Side-chain changes in a nanobody modelled against ribosomal protein mL49

The nanobody covered a surface formed by a helix, a neighbouring strand and the adjoining loops of large ribosomal subunit protein mL49 from Agaricomycetidae. Nothing was measured in a laboratory: every structure and effect reported here came from computational prediction. Residues are numbered sequentially along each chain, without an antibody numbering scheme.

Target sequence, possibly one domain of the protein: MTKGSRALSTSPVLASTATGHPYSVPRNSRGSLPVYTDIRNAGTRHQTLIRNIDGDPNALVKDLTKALFSDLAHVRVQVTHHRHIVISGGRFKHKIVDWLKAKGF

Starting nanobody: DVQLVESGGGLVQPGGSLRLSCAASGRSLSNDIMGWFRQAPGKAREFVVAIFGNVRISDAVSLEGRFTISRDNAKNTVYLQINSLRPEDTAVYYCASSRDDSELSSFIRGEPDYWGQGTLVTVSS

Predicted starting complex, target first:
Amino acid sequence: MTKGSRALSTSPVLASTATGHPYSVPRNSRGSLPVYTDIRNAGTRHQTLIRNIDGDPNALVKDLTKALFSDLAHVRVQVTHHRHIVISGGRFKHKIVDWLKAKGF
Amino acid sequence: DVQLVESGGGLVQPGGSLRLSCAASGRSLSNDIMGWFRQAPGKAREFVVAIFGNVRISDAVSLEGRFTISRDNAKNTVYLQINSLRPEDTAVYYCASSRDDSELSSFIRGEPDYWGQGTLVTVSS
């Protein structure tokens, strides 16, 4: 791959198959997107977890919010360990998986 | 030109509650990233919580369930509800905003487009 010829060369994103985004969501060892429904112990709360995000998970949060959550009132998003997103306020697994596939992940 | 004015700070007892307000002027911030930071005496300013659209954004370190952000777009105002106040919550609380095309990561790192003047919250020991 060829870097630009400017004084500060930039490397292309080498680990991602989904180009043009400041993040990627690599599939797990079974070939599936790492999007899970998680049920909290003490309550019946359902959360959607996106794991192992490479790059900038906050950019993913912004894109998700604009695409999927703009009409919703009570969505909470937590970014943990710089790599995981926990989403509360609904059941979003299928919407998120479909959206990620549409972006080429 | 955007201006942010915090209010609602003051002296409170441990276990109490307080609601901070941040009134924005200059333009509508309904599509902007809005949020709260705090700076305890002798410490660096730290991210508390943000809101973008209707989505509340936090990191795991700030998740104690005691801090809740909300916004009222009709009043161009964001709020921070602080419950179960502790002495370690004593700080100057700052409202901040960034345009909707600004990076959320820059906001969380403490590089928003605009800062308020801060409002002091003191929790008696």
């Amino acid at each position: 791959m060829t870097k630009g010829s400017r004084a500060l060369s930039t490397s292309p994103v080498l680990a991602s198959t989904a180009t043009g985004h400041p993040y990627s969501v690599p599939r797990n060892s079974r070939g599936s997107l790492p999007v899970y429904t998680d049920i909290r112990n003490a309550g019946t709360r359902h959360q959607t977890l996106i794991r192992n995000i490479d790059g900038d998970p906050n950019a993913l949060v912004k894109d998700l919010t604009k695409a999927l959550f703009s009409d919703l009132a009570h969505v909470r998003v937590q970014v943990t360990h710089h790599r995981h997103i926990v989403i509360s306020g609904g059941r979003f697994k299928h919407k998120i998986v479909d959206w990620l596939k549409a972006k080429g992940f | 030109d955007v201006q942010l004015v915090e209010s609602g700070g003051g002296l409170v007892q441990p276990g109490g509650s307080l609601r901070l307000s941040c009134a924005a002027s200059g333009r509508s911030l309904s599509n902007d990233i809005m949020g709260w930071f705090r700076q305890a005496p002798g410490k660096a300013r730290e991210f508390v919580v943000a809101i973008f659209g209707n989505v509340r954004i936090s990191d795991a370190v700030s998740l104690e369930g005691r801090f809740t952000i909300s916004r009222d777009n009709a009043k161009n105002t964001v709020y921070l509800q602080i419950n179960s106040l502790r002495p370690e919550d004593t700080a100057v609380y700052y409202c901040a905003s960034s345009r909707d095309d600004s990076e959320l990561s820059s906001f969380i790192r403490g590089e928003p487009d605009y800062w308020g003047q801060g409002t002091l919250v003191t929790v008696s020991s």

The target's helix presented N58, V61, K62, T65 and K66, and its strand ran from R76 to T80. The binder's CDR2 paired with that strand through backbone hydrogen bonds and leaned on the helix, while CDR3 met the helix and the target's nearby D56. Each variant was built from and compared with the best design so far, called the parent.

The first variant, F52T+R56I, changed two CDR2 residues. F52 had packed against target K62, T65 and K66, while R56 had rested on target R76 and formed backbone hydrogen bonds with V75 and V77. The variant underperformed badly in silico. I56 kept the same contacts and binder N54 gained a hydrogen bond to the target's S70 backbone, but T52 only grazed T65 and binder I57 left target V61. Losing the ring from the helix was a plausible cause, although neither change was isolated.

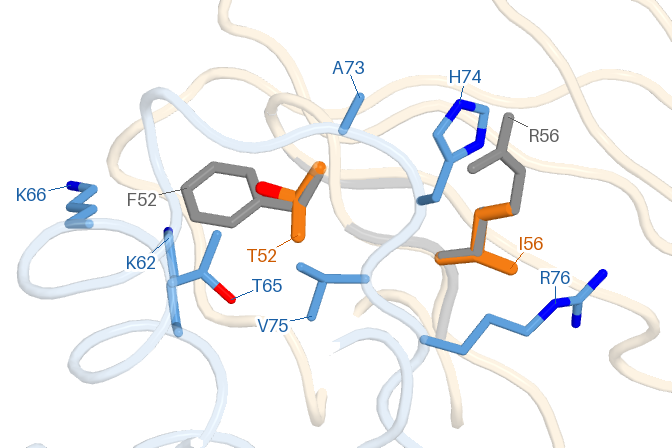
F52T+R56I near target K62, T65, K66, V75 and R76, with old side chains in gray, new ones in orange and target residues in blue. The close-ups each come from a single predicted structure, whose polar contacts are dashed; the description keeps to bonds found in a majority of the models.

In I33L+S58D, the CDR1 isoleucine had lightly touched target K62, and the CDR2 serine had paired its backbone with target V77 and V79. Predicted affinity was much lower. L33 made no stable contact, and D58 formed a salt bridge with target R76 but lost the V79 bond. The added charge pair may not have compensated for shorter strand pairing.

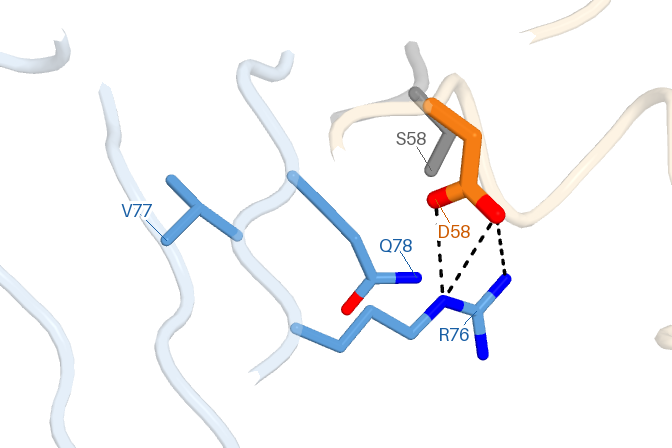
S58D beside target R76, V77 and Q78.

S105G removed a CDR3 hydroxyl from a residue that had hydrogen bonded to target D56 and N58. It ranked worse. Glycine retained only a glancing contact with N58, and the bond from binder N54 to the target's S70 backbone appeared again. The serine probably secured this end of CDR3, a role that a more flexible residue without a side chain could not fill.

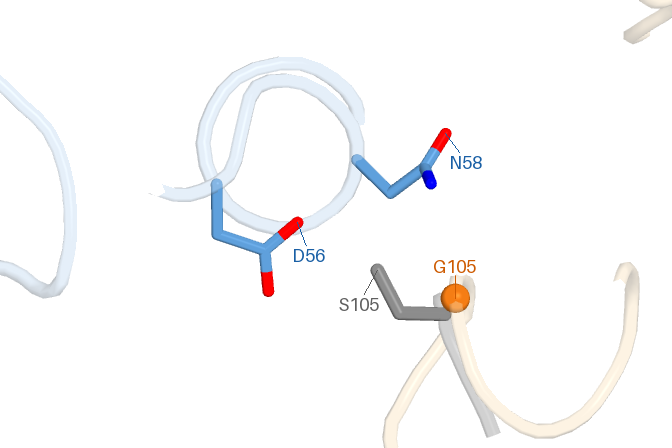
S105G beside target D56 and N58.

R56F placed an aromatic ring where the binder's arginine had lain against target R76, with its backbone bonded to V75 and V77. The predicted effect was negative. All these contacts persisted, and binder N54 again reached the target's S70 backbone, so the contacts did not explain the result. A flexible, polar side chain may suit this strand position better.

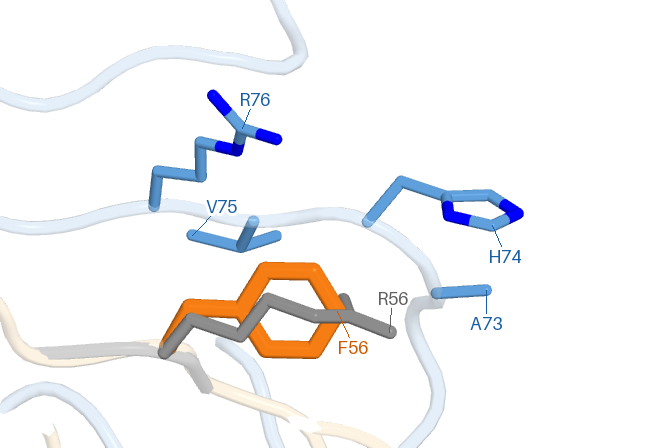
R56F beside target A73, H74, V75 and R76.

D101E+S105G lengthened a CDR3 aspartate that had brushed target K62 and removed the serine bonded to target D56 and N58. The pair was predicted to impair binding severely. No reliable binding position emerged, so new contacts could not be assigned. Since S105G alone had been less damaging, D101E seemed to add a cost, at least in this combination.

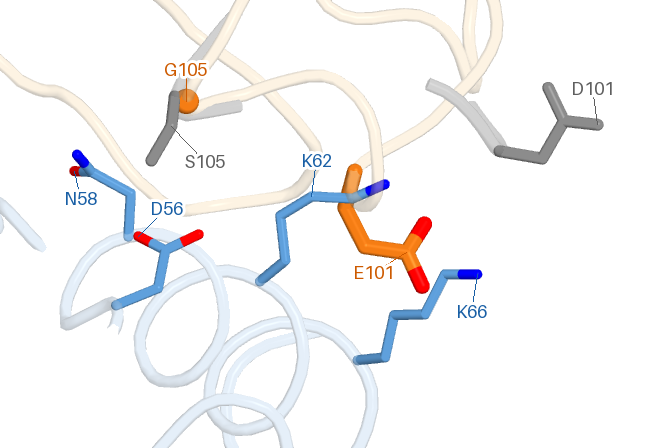
D101E+S105G overlaid on the parent's pose, near target D56, N58, K62 and K66.

V55A+R56V shortened adjacent CDR2 residues. V55 had sat among target T65, F69, V75 and V77, and R56 had contacted target V75, R76 and V77. This variant ranked far worse. A55 reached only T65, and V56 lost the backbone bond to V75. Binder I57 also left target V61, and binder S58 lost its bond to target V79. Alanine may have underfilled the largely hydrophobic pocket between helix and strand, though R56V could have contributed.

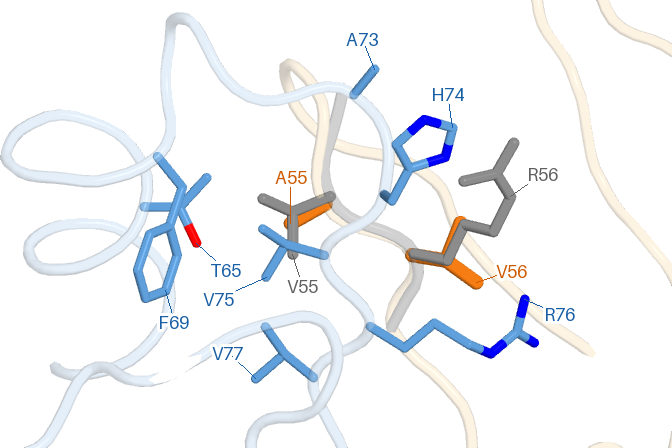
V55A+R56V near target T65, F69, V75, R76 and V77.

D59E+L104K altered a CDR2 aspartate that had grazed target V79 and a CDR3 leucine that had packed against target N58, V61 and K62. The predicted effect was strongly negative, and the complex could not be placed with confidence. Lysine would bring a positive charge close to K62 and remove hydrophobic cover from V61. That was a reasonable explanation, but its effect could not be separated from that of D59E.

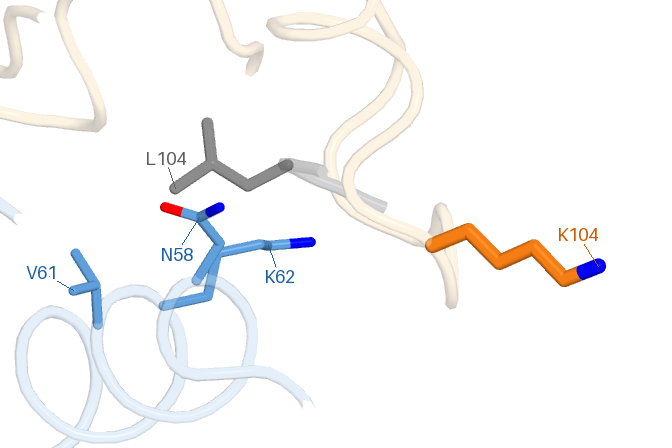
L104K overlaid on the parent's pose, near target N58, V61 and K62.

V55L+S105H enlarged both the binder valine lodged among target T65, F69, V75 and V77 and the serine bonded to target D56 and N58. In silico, it underperformed the parent by a wide margin. The modelled arrangement was too uncertain to interpret. Either larger side chain might have crowded a site fitted to a small one.

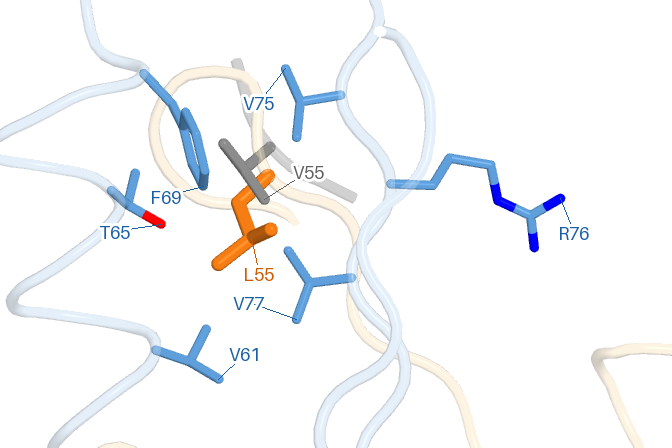
V55L overlaid on the parent's pose, near target V61, T65, F69, V75, R76 and V77.

F52Y+R56Q added a hydroxyl to the binder ring lying on target K62, T65 and K66, and replaced the arginine that rested on target R76 and bonded to V75 and V77. The pair was predicted to improve binding and became the parent. Both residues kept their predecessors' contacts, leaving the gain without a direct explanation. Tyrosine may suit the polar helix surface, and glutamine may relieve repulsion from R76 while remaining polar. Neither could be credited individually.

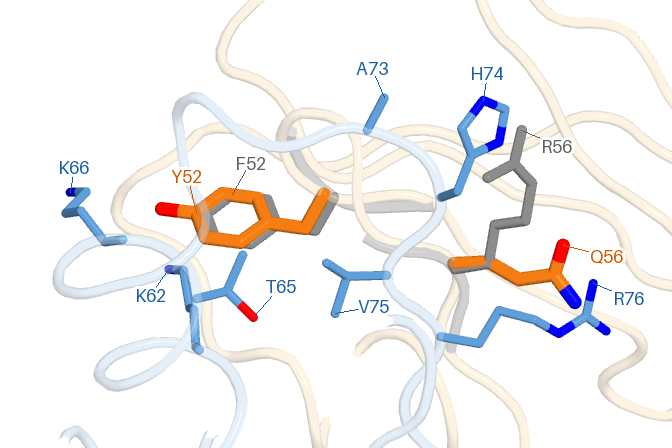
F52Y+R56Q near target K62, T65, K66, V75 and R76.

G53L introduced a side chain at a CDR2 position that had made no consistent contact with the target. It outperformed the parent in silico and was carried forward alongside Y52 and Q56. L53 packed against target T65, K66 and S70, where the helix gives way to a loop. It probably buried previously uncovered surface, including the nonpolar stem of the lysine.

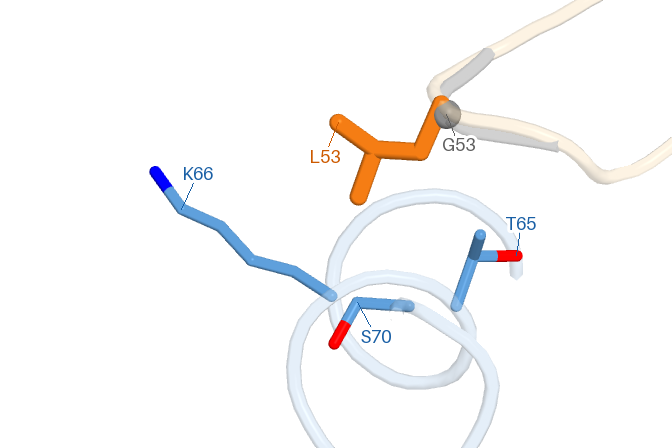
G53L beside target T65, K66 and S70.

V55Y put a large aromatic residue in place of the binder valine enclosed by target T65, F69, V75 and V77. The variant ranked much worse. Tyrosine left V77, reached target S70 and L72, and hydrogen bonded to the backbones of F69 and L72. Along the target strand, binder Q56 lost its V75 bond and R76 contact, and binder A60 left T80. In CDR3, D100 gained a salt bridge with target K62, while E103 approached the like-charged target D56. The ring appeared to win local contacts by displacing CDR2 from the strand.

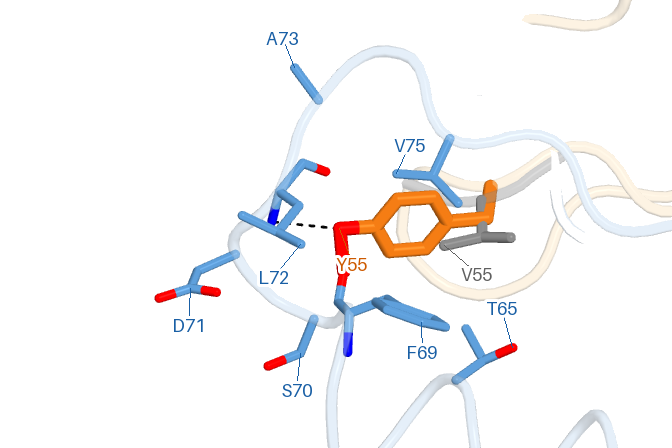
V55Y near target T65, F69, S70, L72 and V75.

D100E+E103P changed two CDR3 residues. D100 had made a backbone hydrogen bond to target K62 and a salt bridge with K66, whereas E103 had no lasting contact. Predicted affinity was essentially unchanged, and the parent was retained. E100 preserved both interactions, P103 skimmed target K62, and binder L104 regained its packing on K62. The longer acid evidently could still reach the flexible lysine.

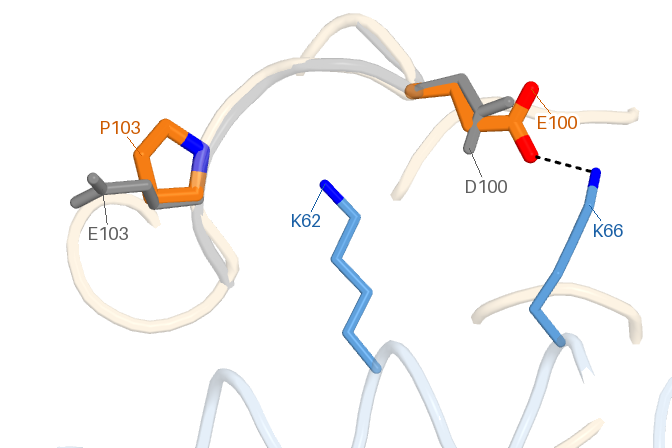
D100E+E103P near target K62 and K66, with the parent overlaid on the variant's pose.

S58K+S105N replaced the CDR2 serine paired with target V77 and V79 and the CDR3 serine that, in this parent, bonded to target D56. Predicted affinity fell sharply. K58 kept only the V77 bond, while N105 packed against target D56 and hydrogen bonded to target N58. As with aspartate, a larger, charged residue at binder position 58 accompanied loss of the V79 bond. This suggested a preference for serine, although both replacements came with a second change.

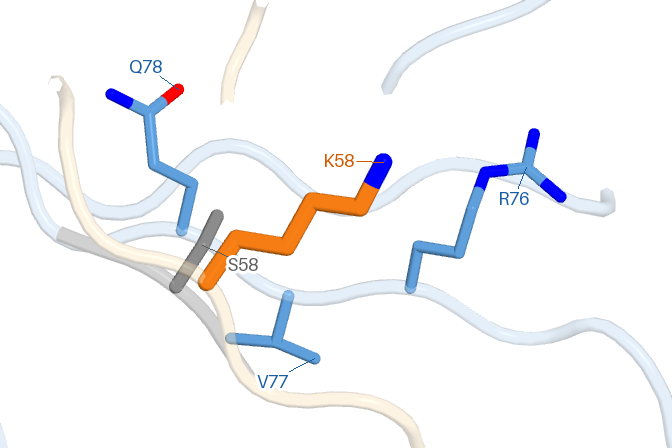
S58K beside target R76, V77 and Q78.

V55L was next tested alone, adding one carbon to the binder valine that contacted target T65, F69, V75 and V77. It was predicted to impair binding substantially. Leucine touched the same residues, but binder A60 lost its backbone bond to target V79 and its packing on T80. Even a modest change in size and branching seemed enough to pry the far end of the paired strands apart.

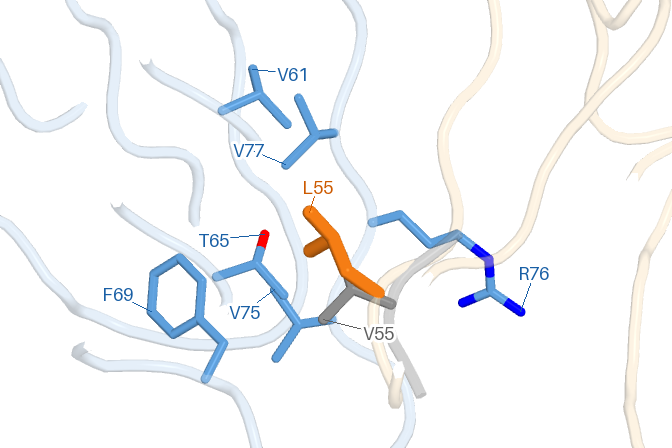
V55L near target V61, T65, F69, V75, R76 and V77.

D100E on its own extended the binder acid that bonded through its backbone to target K62 and paired with K66. The predicted effect was neutral, and the change was not kept. Both interactions survived, and binder L104 again packed on target K62. Side-chain length appeared to matter little here while the negative charge remained.

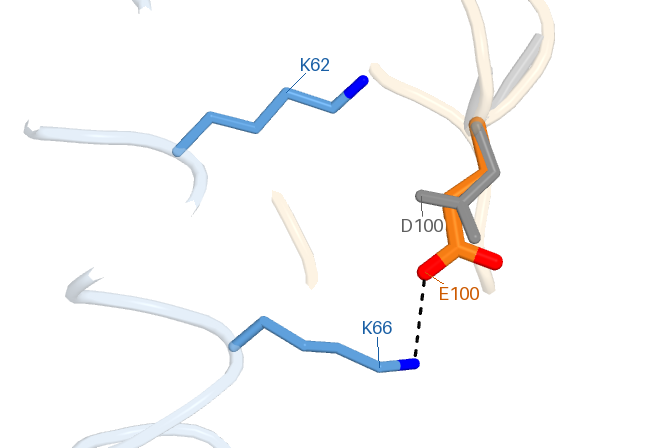
D100E beside target K62 and K66.

D100E+P112A combined that change, at the binder residue contacting target K62 and K66, with replacement of a CDR3 proline that had no persistent target contact. It ranked about level with the parent, which stayed in place. E100 held the same interactions and A112 remained off the interface, suggesting that the proline's rigidity was dispensable in this setting.

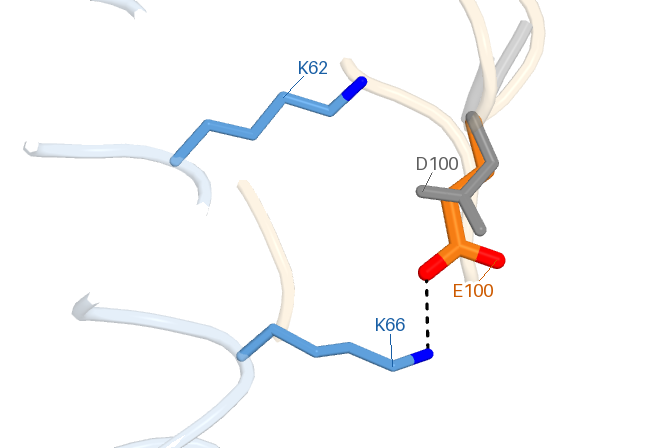
D100E, from the variant D100E+P112A, beside target K62 and K66.

S102G removed the side chain of a CDR3 serine whose backbone had hydrogen bonded to target K62. It made no appreciable difference in silico and was not adopted. Glycine formed the same bond. This likely explained the contrast with S105G, where removing the side chain had also removed hydrogen bonds.

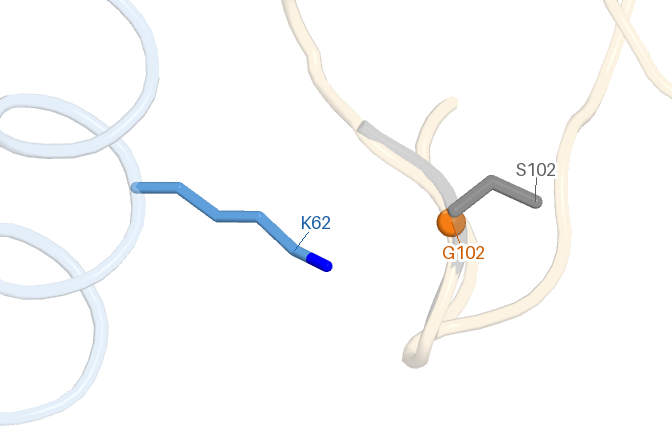
S102G beside target K62.

I33V+I57V trimmed the binder isoleucines that, in this parent, packed against target K62 and V61, respectively. Predicted affinity remained about the same, so neither change was kept. V57 still covered V61, while V33 only brushed K62. Binder D100 gained a salt bridge with target K62, and binder E103 moved near the like-charged target D56. Small gains and losses may have cancelled.

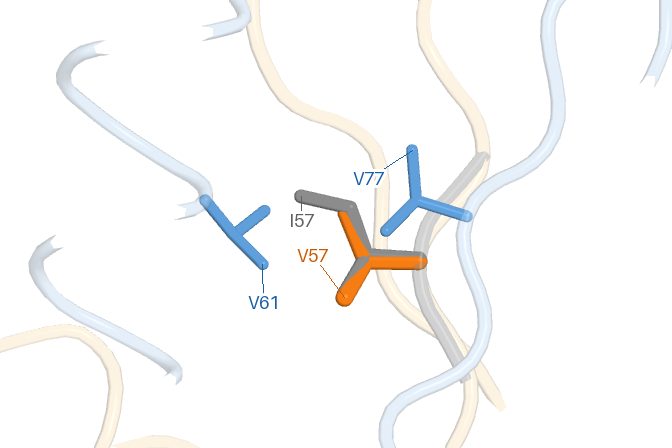
I57V beside target V61 and V77.

The best design overall carried F52Y+G53L+R56Q. It ranked far better than the starting nanobody, and its interface was predicted with confidence.

Final nanobody: DVQLVESGGGLVQPGGSLRLSCAASGRSLSNDIMGWFRQAPGKAREFVVAIYLNVQISDAVSLEGRFTISRDNAKNTVYLQINSLRPEDTAVYYCASSRDDSELSSFIRGEPDYWGQGTLVTVSS

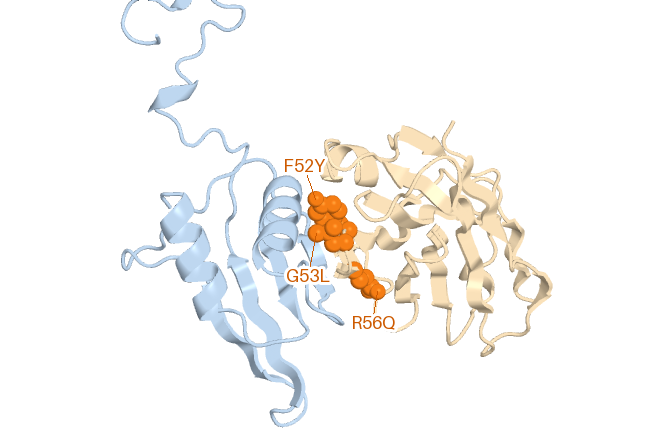
The final complex, with the target in pale blue, the binder in pale orange and side chains that differ from the start as orange spheres.

The predictions favored a binder that kept CDR2 paired along the target strand, with backbone bonds from Q56, S58, D59 and A60 spanning target V75 to V79. Valine was the preferred fit at binder position 55, between target T65, F69, V75 and V77. Leucine and tyrosine were each very costly, and alanine fared poorly in combination. Against the helix, the best modelled arrangement had an aromatic residue at binder position 52 and leucine at 53, together with polar, uncharged glutamine at 56 beside target R76.

In CDR3, the predictions supported an acid of either length at position 100 facing target K66, a hydrophobic residue at 104 over target V61, and serine at 105 beside target D56. Binder positions 33, 57, 102, 103 and 112 tolerated the changes found in the neutral variants. The predictions argued against phenylalanine at binder position 56 and glycine at 105 and, less certainly because the changes were paired, against threonine at 52, charged residues at 58 and lysine at 104. Extra contacts did not improve predicted binding when they came at the expense of strand pairing.